Tuning a nanobody against an acyl carrier protein

The target is an acyl carrier protein from Bacteroidota, a member of the family of small proteins that ferry growing acyl chains between enzymes. The binding site is a run of strongly acidic loops, bordered by helical residues that offer a small hydrophobic patch.

Target sequence: MKEELLYKIAEILEEDEITIEDELNGFDEWDSLTGLSIIALVDSEYNKTLSNEQIKQFVTVGDLVAFILE

Starting nanobody: QVQLVESGGGVVQPGRSLRLSCAASGSVSSISRMGWYRQAPGKQRELVASIRIRKDRINYADSVKGRFTISRDNSKNTMYLQMNSLKPEDTAVYYCYAILDREGRVVVTPSDYYWGQGTQVTVSS

Computed backbone of the complex, before any changes:
Amino acid sequence: MKEELLYKIAEILEEDEITIEDELNGFDEWDSLTGLSIIALVDSEYNKTLSNEQIKQFVTVGDLVAFILE
Amino acid sequence: QVQLVESGGGVVQPGRSLRLSCAASGSVSSISRMGWYRQAPGKQRELVASIRIRKDRINYADSVKGRFTISRDNSKNTMYLQMNSLKPEDTAVYYCYAILDREGRVVVTPSDYYWGQGTQVTVSS
């Protein structure tokens, strides 16, 4: 569900608090390594392919979540 | 469990400045994030600036970077938004908000937000 996905994203980003309005570039841990972790999560648990180019286009956490859950 | 009171709004000409204040009372030690949203007529509300208190990190919307500065005075439990070089597109109701910590909660939902009543800022010639 949406909340469970948000929790997993926060764990990857090492954040103790996350909102859908947060900008991805505002997280200290938002980088290519955590991007790869998110790509792996999406492939393994949501059966979607997310490219490195696509992940760079998302601005907010909400944008990312909407893509994953569509 | 927290009350937020905004002040400092008004009508100003383009290029001028305003300073908004948000005084917090109640469970202020539980606040994990404070900031400002704004909503123009017919538009969705948008984040303007925020402070993540434990991370000591400040974020600004791109549209206000370099013009607006958010700050806190710990002795007064008051947050400020200094708005310089105001433009007509900055016209909106500005809302102070706070998010309180809750045990073990990582994911913030709309029910976790505490809002002030809003203060009108109008930038017009």

Residues are numbered sequentially along each chain, not by an antibody scheme. All structures here are computer models, and every effect on binding is predicted from them rather than measured.

At the start, the nanobody's Arg33 in CDR1 and Arg52, Arg54, Lys55 and Arg57 in CDR2 form salt bridges with the acidic loops. In CDR3, Val106 and Val108 make backbone hydrogen bonds with target Ile18, while Val107 rests against the neighbouring helix. Each round mutates the working design, meaning the best so far, and is judged against it.

Round 1. How do Ile99Lys and Val106Lys together affect binding?

Result: Unfavourably, with binding predicted to suffer. In CDR3, Ile99 only grazes target Glu17 and Thr19, whereas Val106 lies against target Tyr7 and Asp16. The variant cannot be placed reliably, so neither lysine can be singled out, but adding positive charge is evidently no guarantee against an acidic target.

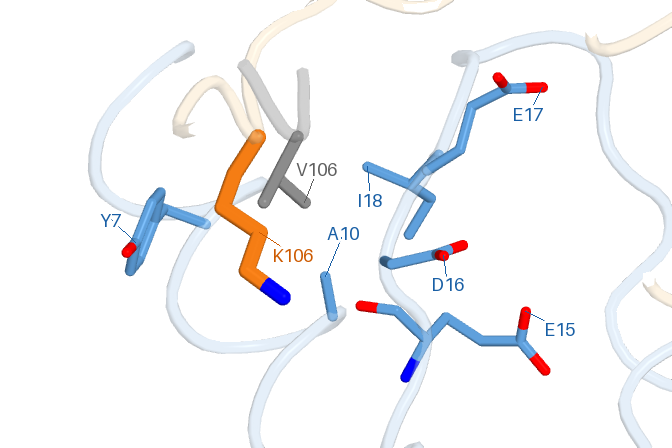
Val106Lys laid onto the earlier pose near target Tyr7, Asp16 and Ile18, with the old side chain gray, the new one orange and target residues blue. These views use one predicted model apiece and draw its polar contacts as dashes; some don't hold up in repeat predictions, and the text doesn't count them.

Round 2. Is binding tighter or looser after Arg52Ile?

Result: Looser, by prediction. This CDR2 arginine forms a salt bridge with target Glu15, which isoleucine cannot do. Losing that pairing is a plausible cause, although the variant gives no dependable pose to inspect.

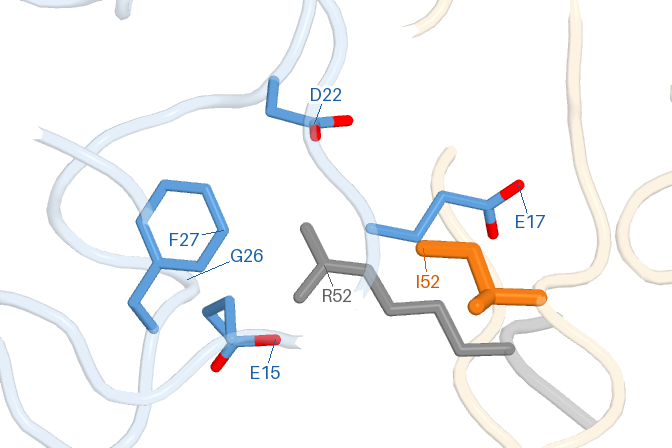
Arg52Ile with target Glu15, Glu17, Asp22, Gly26 and Phe27.

Round 3. Does the version with Arg54Glu and Arg105Gly improve on the working design?

Result: No, predicted binding declines. Binder Arg54 pairs with target Asp16, which Arg105 in CDR3 also brushes. The mutations remove two positive charges and add a negative one, probably a poor match for these loops. Where the variant would sit is uncertain.

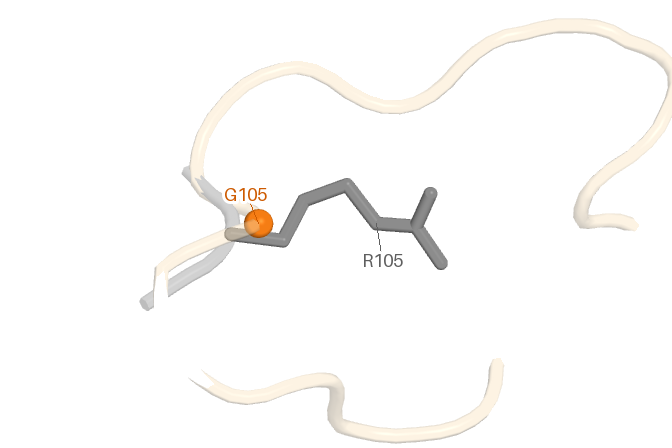
Arg105Gly, with no target residue close enough to draw.

Round 4. Is the Tyr113Phe variant a weaker or stronger partner?

Result: Weaker, the model suggests. Tyr113 in CDR3 only skims target Thr19 and Glu21. Phenylalanine removes just the hydroxyl, yet no convincing pose remains. The hydroxyl may matter, though such light contacts explain little.

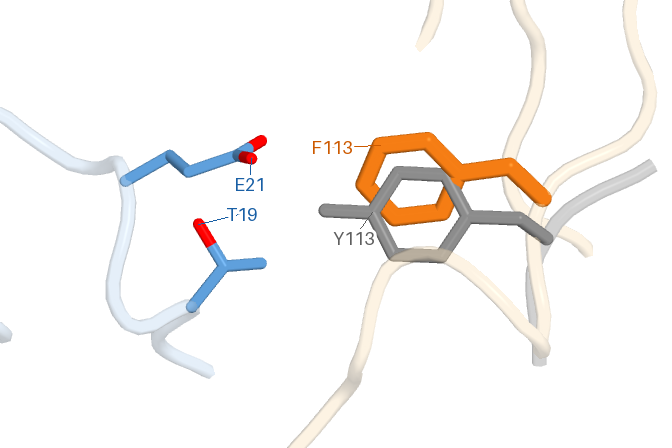
Tyr113Phe beside target Thr19 and Glu21.

Round 5. Could Arg102Glu with Val107Thr boost affinity?

Result: No, the pair is expected to reduce it. In CDR3, Arg102 has no lasting contact, while Val107 nestles against target Glu3, Leu6 and Tyr7. Either the extra negative charge or a hydroxyl in that patch could hurt, and the variant has no clear binding mode.

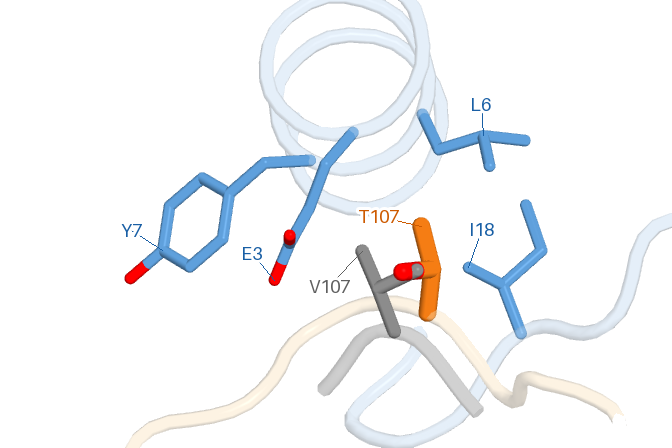
Val107Thr laid onto the earlier pose, with target Glu3, Leu6, Tyr7 and Ile18.

Round 6. Would Ser32Gly outcompete the working design?

Result: No, it is predicted to lose. Ser32 in CDR1 hydrogen-bonds to target Glu17. Glycine has no hydroxyl and makes a loop more flexible, either of which might explain why the model cannot settle on a pose.

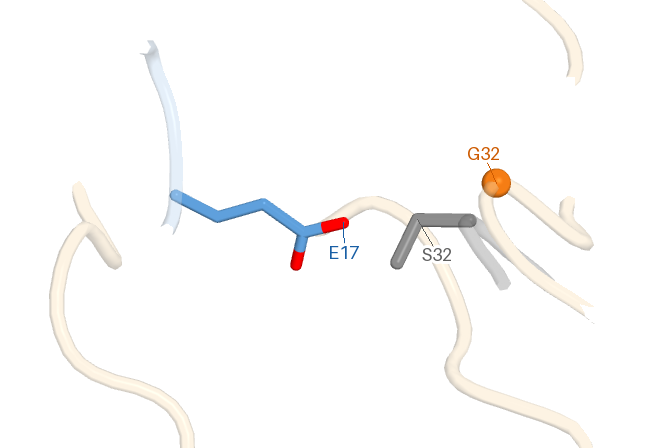
Ser32Gly next to target Glu17.

Round 7. What is the effect of Arg57Leu plus Val106Ile?

Result: Unfavourable, as modelled binding weakens. Binder Arg57 bridges to target Glu15 and Asp28 and hydrogen-bonds to the Gly26 backbone. Leucine's side chain can do neither, while isoleucine adds bulk where Val106 meets target Tyr7 and Asp16. No reliable pose emerges, and either mutation could be responsible.

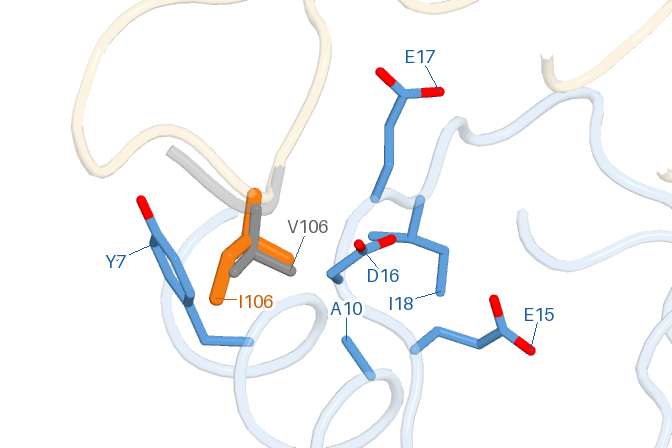
Val106Ile near target Tyr7, Ala10, Asp16 and Ile18.

Round 8. Does Tyr113Leu tighten or loosen binding?

Result: It loosens predicted binding. Leucine removes the binder's aromatic ring and hydroxyl near target Thr19 and Glu21, leaving the placement uncertain. Like phenylalanine, it lacks a polar tip, which hints that one is useful here. The starting nanobody remains the working design.

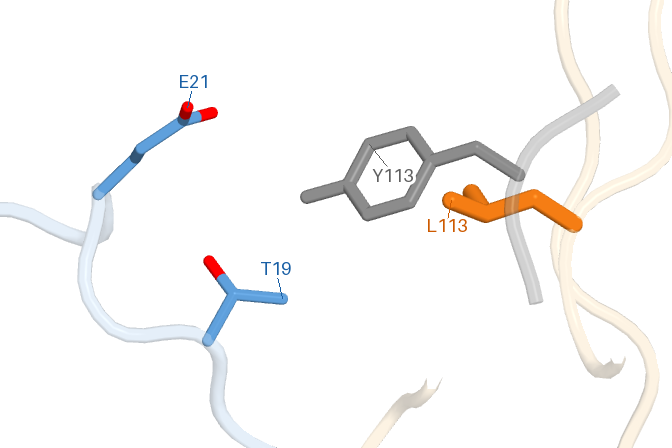
Tyr113Leu beside target Thr19 and Glu21.

Round 9. Does Val108Tyr improve binding over the working design?

Result: Yes, predicted binding improves. Binder Val108 lies against target Glu17, Ile18 and Thr19. Tyrosine keeps the backbone bond to Ile18 but confines its packing to Glu17. Elsewhere, binder Val107 gains contact with target Ile18 and framework Leu47 with target Glu21, while binder Arg57 loses its bridge to Glu15. The benefit may come from a better seating of the whole interface. Val108Tyr is carried forward.

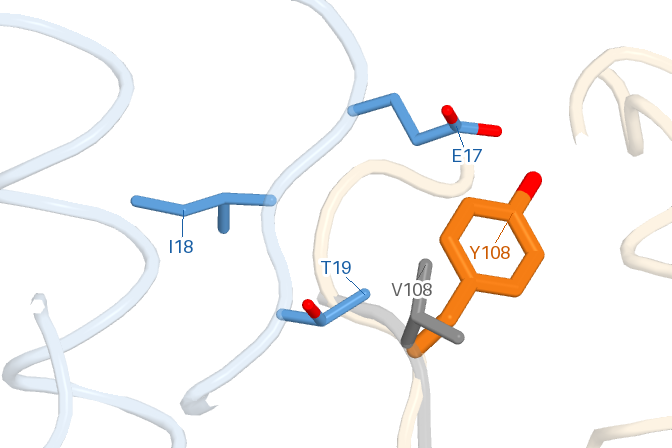
Val108Tyr with target Glu17, Ile18 and Thr19.

Round 10. Does Asn59Gln make a weaker or stronger partner?

Result: Much stronger, according to the model. Asn59 in CDR2 hardly reaches target Glu23. Glutamine, one methylene longer, hydrogen-bonds to the backbone of target Glu21 and Glu23 and lies against Asp22 and Glu23. Binder Arg52 also picks up a bond to the target's Gly26 backbone and contact with Phe27, though binder Tyr113 loses a hydrogen bond to Glu21. The extra reach seems to bring the amide within bonding distance. Asn59Gln joins the working design.

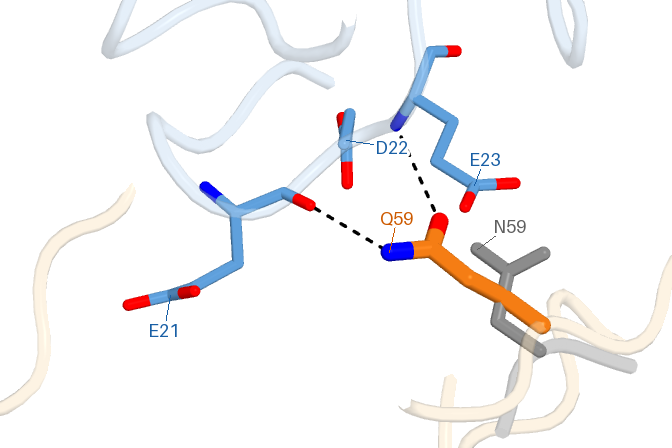
Asn59Gln with target Glu21, Asp22 and Glu23.

Round 11. Could Asp101Arg raise affinity?

Result: No, computed binding stays about level. Asp101 in CDR3 sits near the like charge of target Glu17, and arginine replaces that with a salt bridge to target Asp16. The contacts do not explain why this brings no gain. The mutation is set aside.

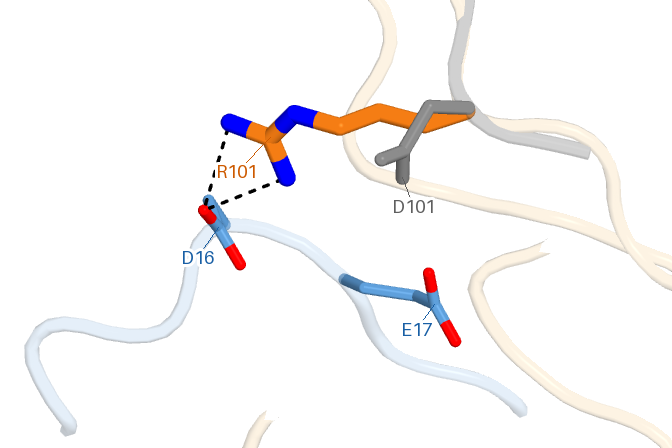
Asp101Arg near target Asp16 and Glu17.

Round 12. Would a variant with Ser32Thr and Tyr113Lys outcompete the working design?

Result: No, it is predicted to lose by a wide margin. Threonine adds a methyl where binder Ser32 bonds to target Glu17, and lysine replaces a ring that grazes target Thr19. The variant has no trustworthy pose. Both positions have already proved sensitive, so the blame cannot be assigned.

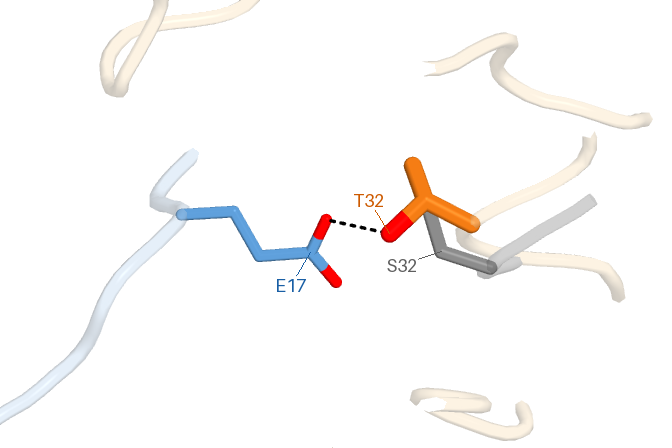
Ser32Thr next to target Glu17.

Round 13. How does Gln59Asp affect binding?

Result: Very unfavourably, with a large predicted loss. Binder Gln59's bonds to the target backbone vanish, and aspartate makes no lasting contact, probably being too short and repelled by the acidic loop. Binder Arg52 loses target Gly26 and Phe27, and binder Arg57 its bridge to Asp28. New contacts, including a bridge from binder Arg54 to target Glu17, do not compensate.

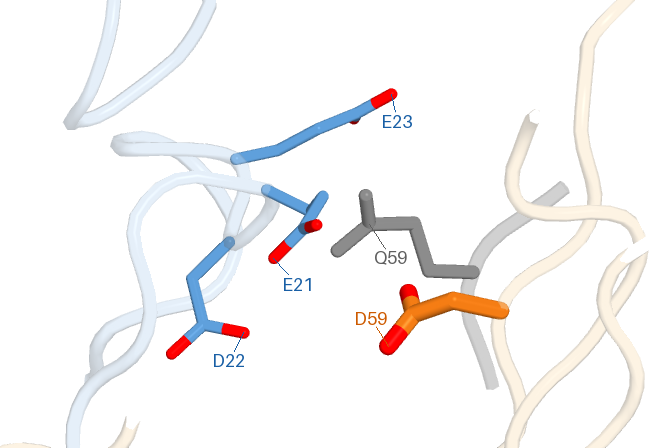
Gln59Asp with target Glu21, Asp22 and Glu23.

Round 14. Is binding tighter or looser after Gln59Tyr?

Result: Far looser in the model. Tyrosine still touches target Glu23 but makes neither backbone hydrogen bond, and binder Arg52 again lets go of target Gly26 and Phe27. Size appears to be no substitute for a well-placed amide.

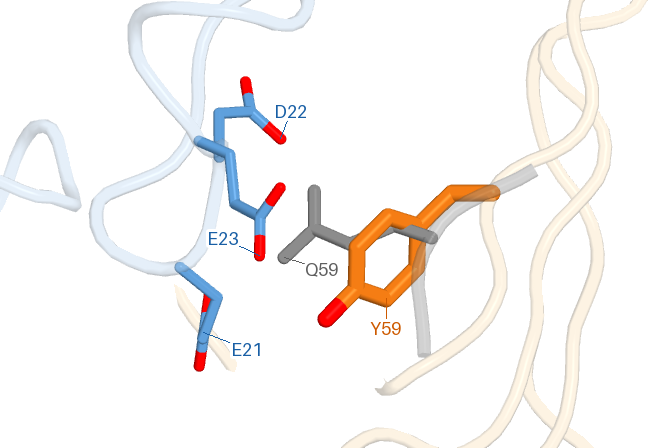
Gln59Tyr with target Glu21, Asp22 and Glu23.

Round 15. Does combining Gln59Asn and Tyr108Ile improve binding?

Result: No, predicted binding falls sharply. The binder regains the short amide that hardly reaches target Glu23 and loses the ring lying on target Glu17. No firm pose results. The decline fits rounds 9 and 10, although isoleucine's own share is unknown.

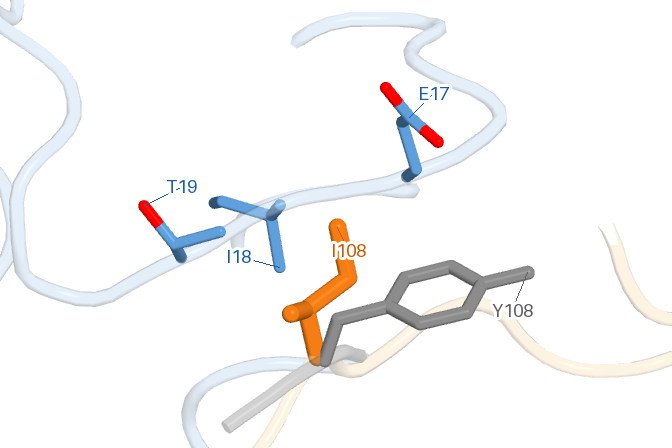
Tyr108Ile with target Glu17, Ile18 and Thr19.

Round 16. Is the variant with Arg57Tyr and Asp101Arg a weaker or stronger partner?

Result: Stronger, by prediction. Binder position 57 gives up its bridge to target Asp28 and its bond to the Gly26 backbone. Tyrosine instead hydrogen-bonds to target Glu23 and rests on Glu23, Asn25 and Gly26. Binder Arg52 trades its Gly26 bond and Phe27 contact for a bond to the target's Glu23 backbone and packing against Asp22 and Gly26.

Binder Arg101 has no steady partner this time, but two like-charge encounters disappear: binder Asp101 with target Glu17, and binder Asp62 with target Glu23. Since Asp101Arg alone is neutral, tyrosine is the likelier source of the gain, though the two may cooperate. Both are carried forward.

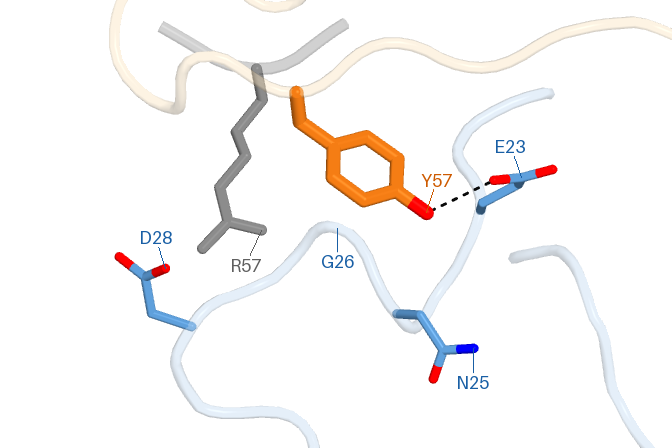
Arg57Tyr with target Glu23, Asn25, Gly26 and Asp28.

Round 17. Could Met34Ile strengthen binding?

Result: No, binding is expected to stay about the same. Neither side chain at this CDR1 position keeps contact with the target, which probably explains the indifference. Binder Gln59 loses its packing against target Asp22 at no evident cost. The working design keeps methionine.

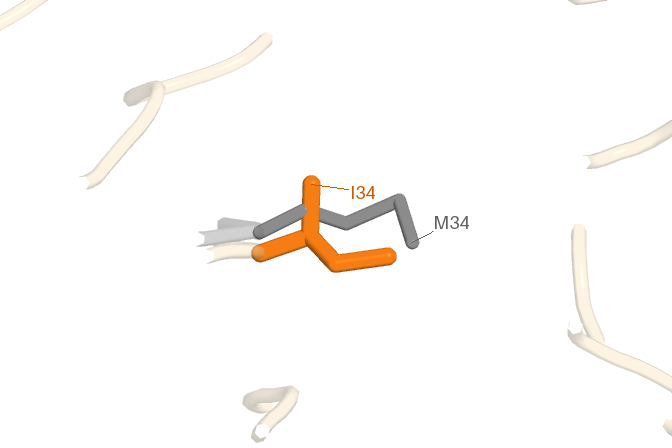
Met34Ile, with no target residue near enough to show.

Round 18. Would Arg52Tyr with Gln59Tyr outcompete the working design?

Result: No, the model puts it far behind. Binder Tyr52 touches and hydrogen-bonds to target Asp22, but lacks arginine's hold on Gly26 and the Glu23 backbone. Binder Tyr59 again forfeits both backbone bonds. The binder also loses Lys55's bridge to target Asp28 and Tyr57's contact with target Asn25. Gln59Tyr is very costly alone, so the effect of Arg52Tyr remains unclear.

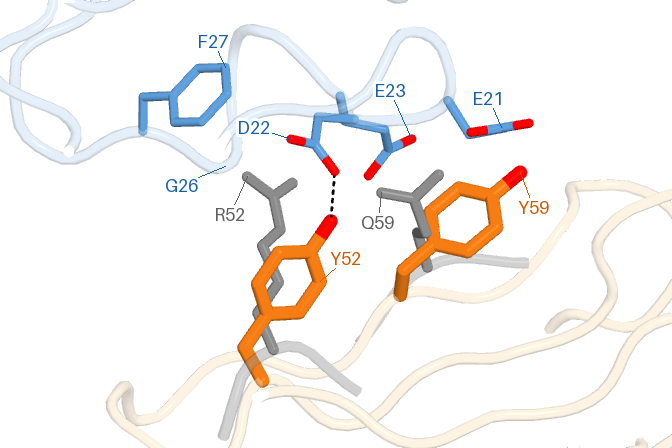
Arg52Tyr and Gln59Tyr with target Glu21, Asp22, Glu23, Gly26 and Phe27.

Round 19. What does Val107Thr alone do to binding?

Result: Predicted binding suffers badly. Threonine is shaped like valine and still meets target Glu3, Leu6 and Tyr7, but loses Ile18. Binder Ser32 loses its bond to target Glu17, and binder Arg52 shifts its backbone bond from target Glu23 to Gly26. The likely problem is a hydroxyl replacing a methyl in a largely hydrophobic patch, which may also contribute in round 5. Valine stays.

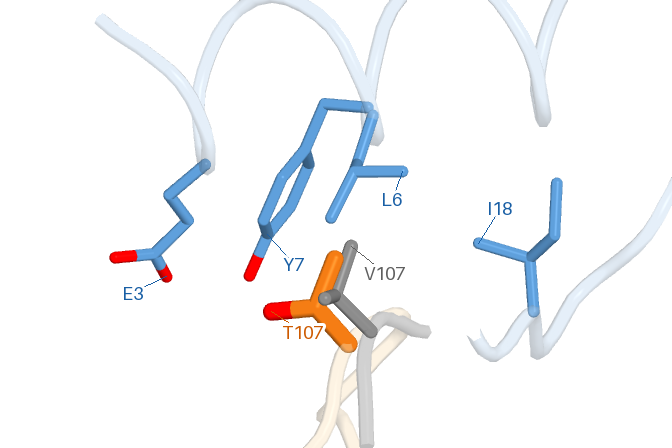
Val107Thr with target Glu3, Leu6, Tyr7 and Ile18.

The best design overall is the one from round 16, carrying Arg57Tyr, Asn59Gln, Asp101Arg and Val108Tyr. It is predicted to bind far better than the start, with moderate confidence in the modelled interface.

Final nanobody: QVQLVESGGGVVQPGRSLRLSCAASGSVSSISRMGWYRQAPGKQRELVASIRIRKDYIQYADSVKGRFTISRDNSKNTMYLQMNSLKPEDTAVYYCYAILRREGRVVYTPSDYYWGQGTQVTVSS

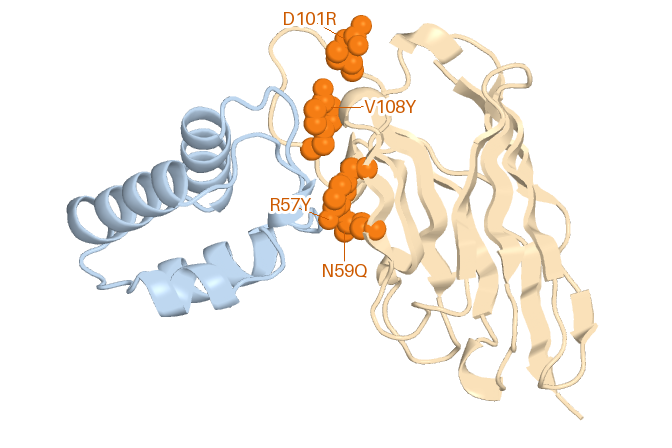
The final complex, with the target pale blue, the binder pale orange and the side chains that differ from the start as orange spheres.

So what does this target want? The predictions favour a binder that grips its loop backbone as well as matching its charge. The clearest preference is glutamine at binder position 59, reaching the backbone of target Glu21 and Glu23 where asparagine, aspartate and tyrosine do not. In CDR3, they favour backbone pairing from positions 106 and 108 to target Ile18, with tyrosine at 108 and nonpolar valine at 107 against target Leu6, Tyr7 and Ile18. Tyrosine at binder position 57, tested alongside Arg101, suits the surface around target Glu23, Asn25 and Gly26.

Around that core, the favoured binder keeps Arg33, Arg54 and Lys55 for salt bridges, Arg52 and Ser32 for hydrogen bonds, and Tyr113 at the edge. The predictions argue against making position 107 polar, replacing the glutamine at 59, or adding acidic residues near these loops. Nor do they reward positive charge for its own sake: the largest predicted gain comes from a neutral side chain made one carbon longer.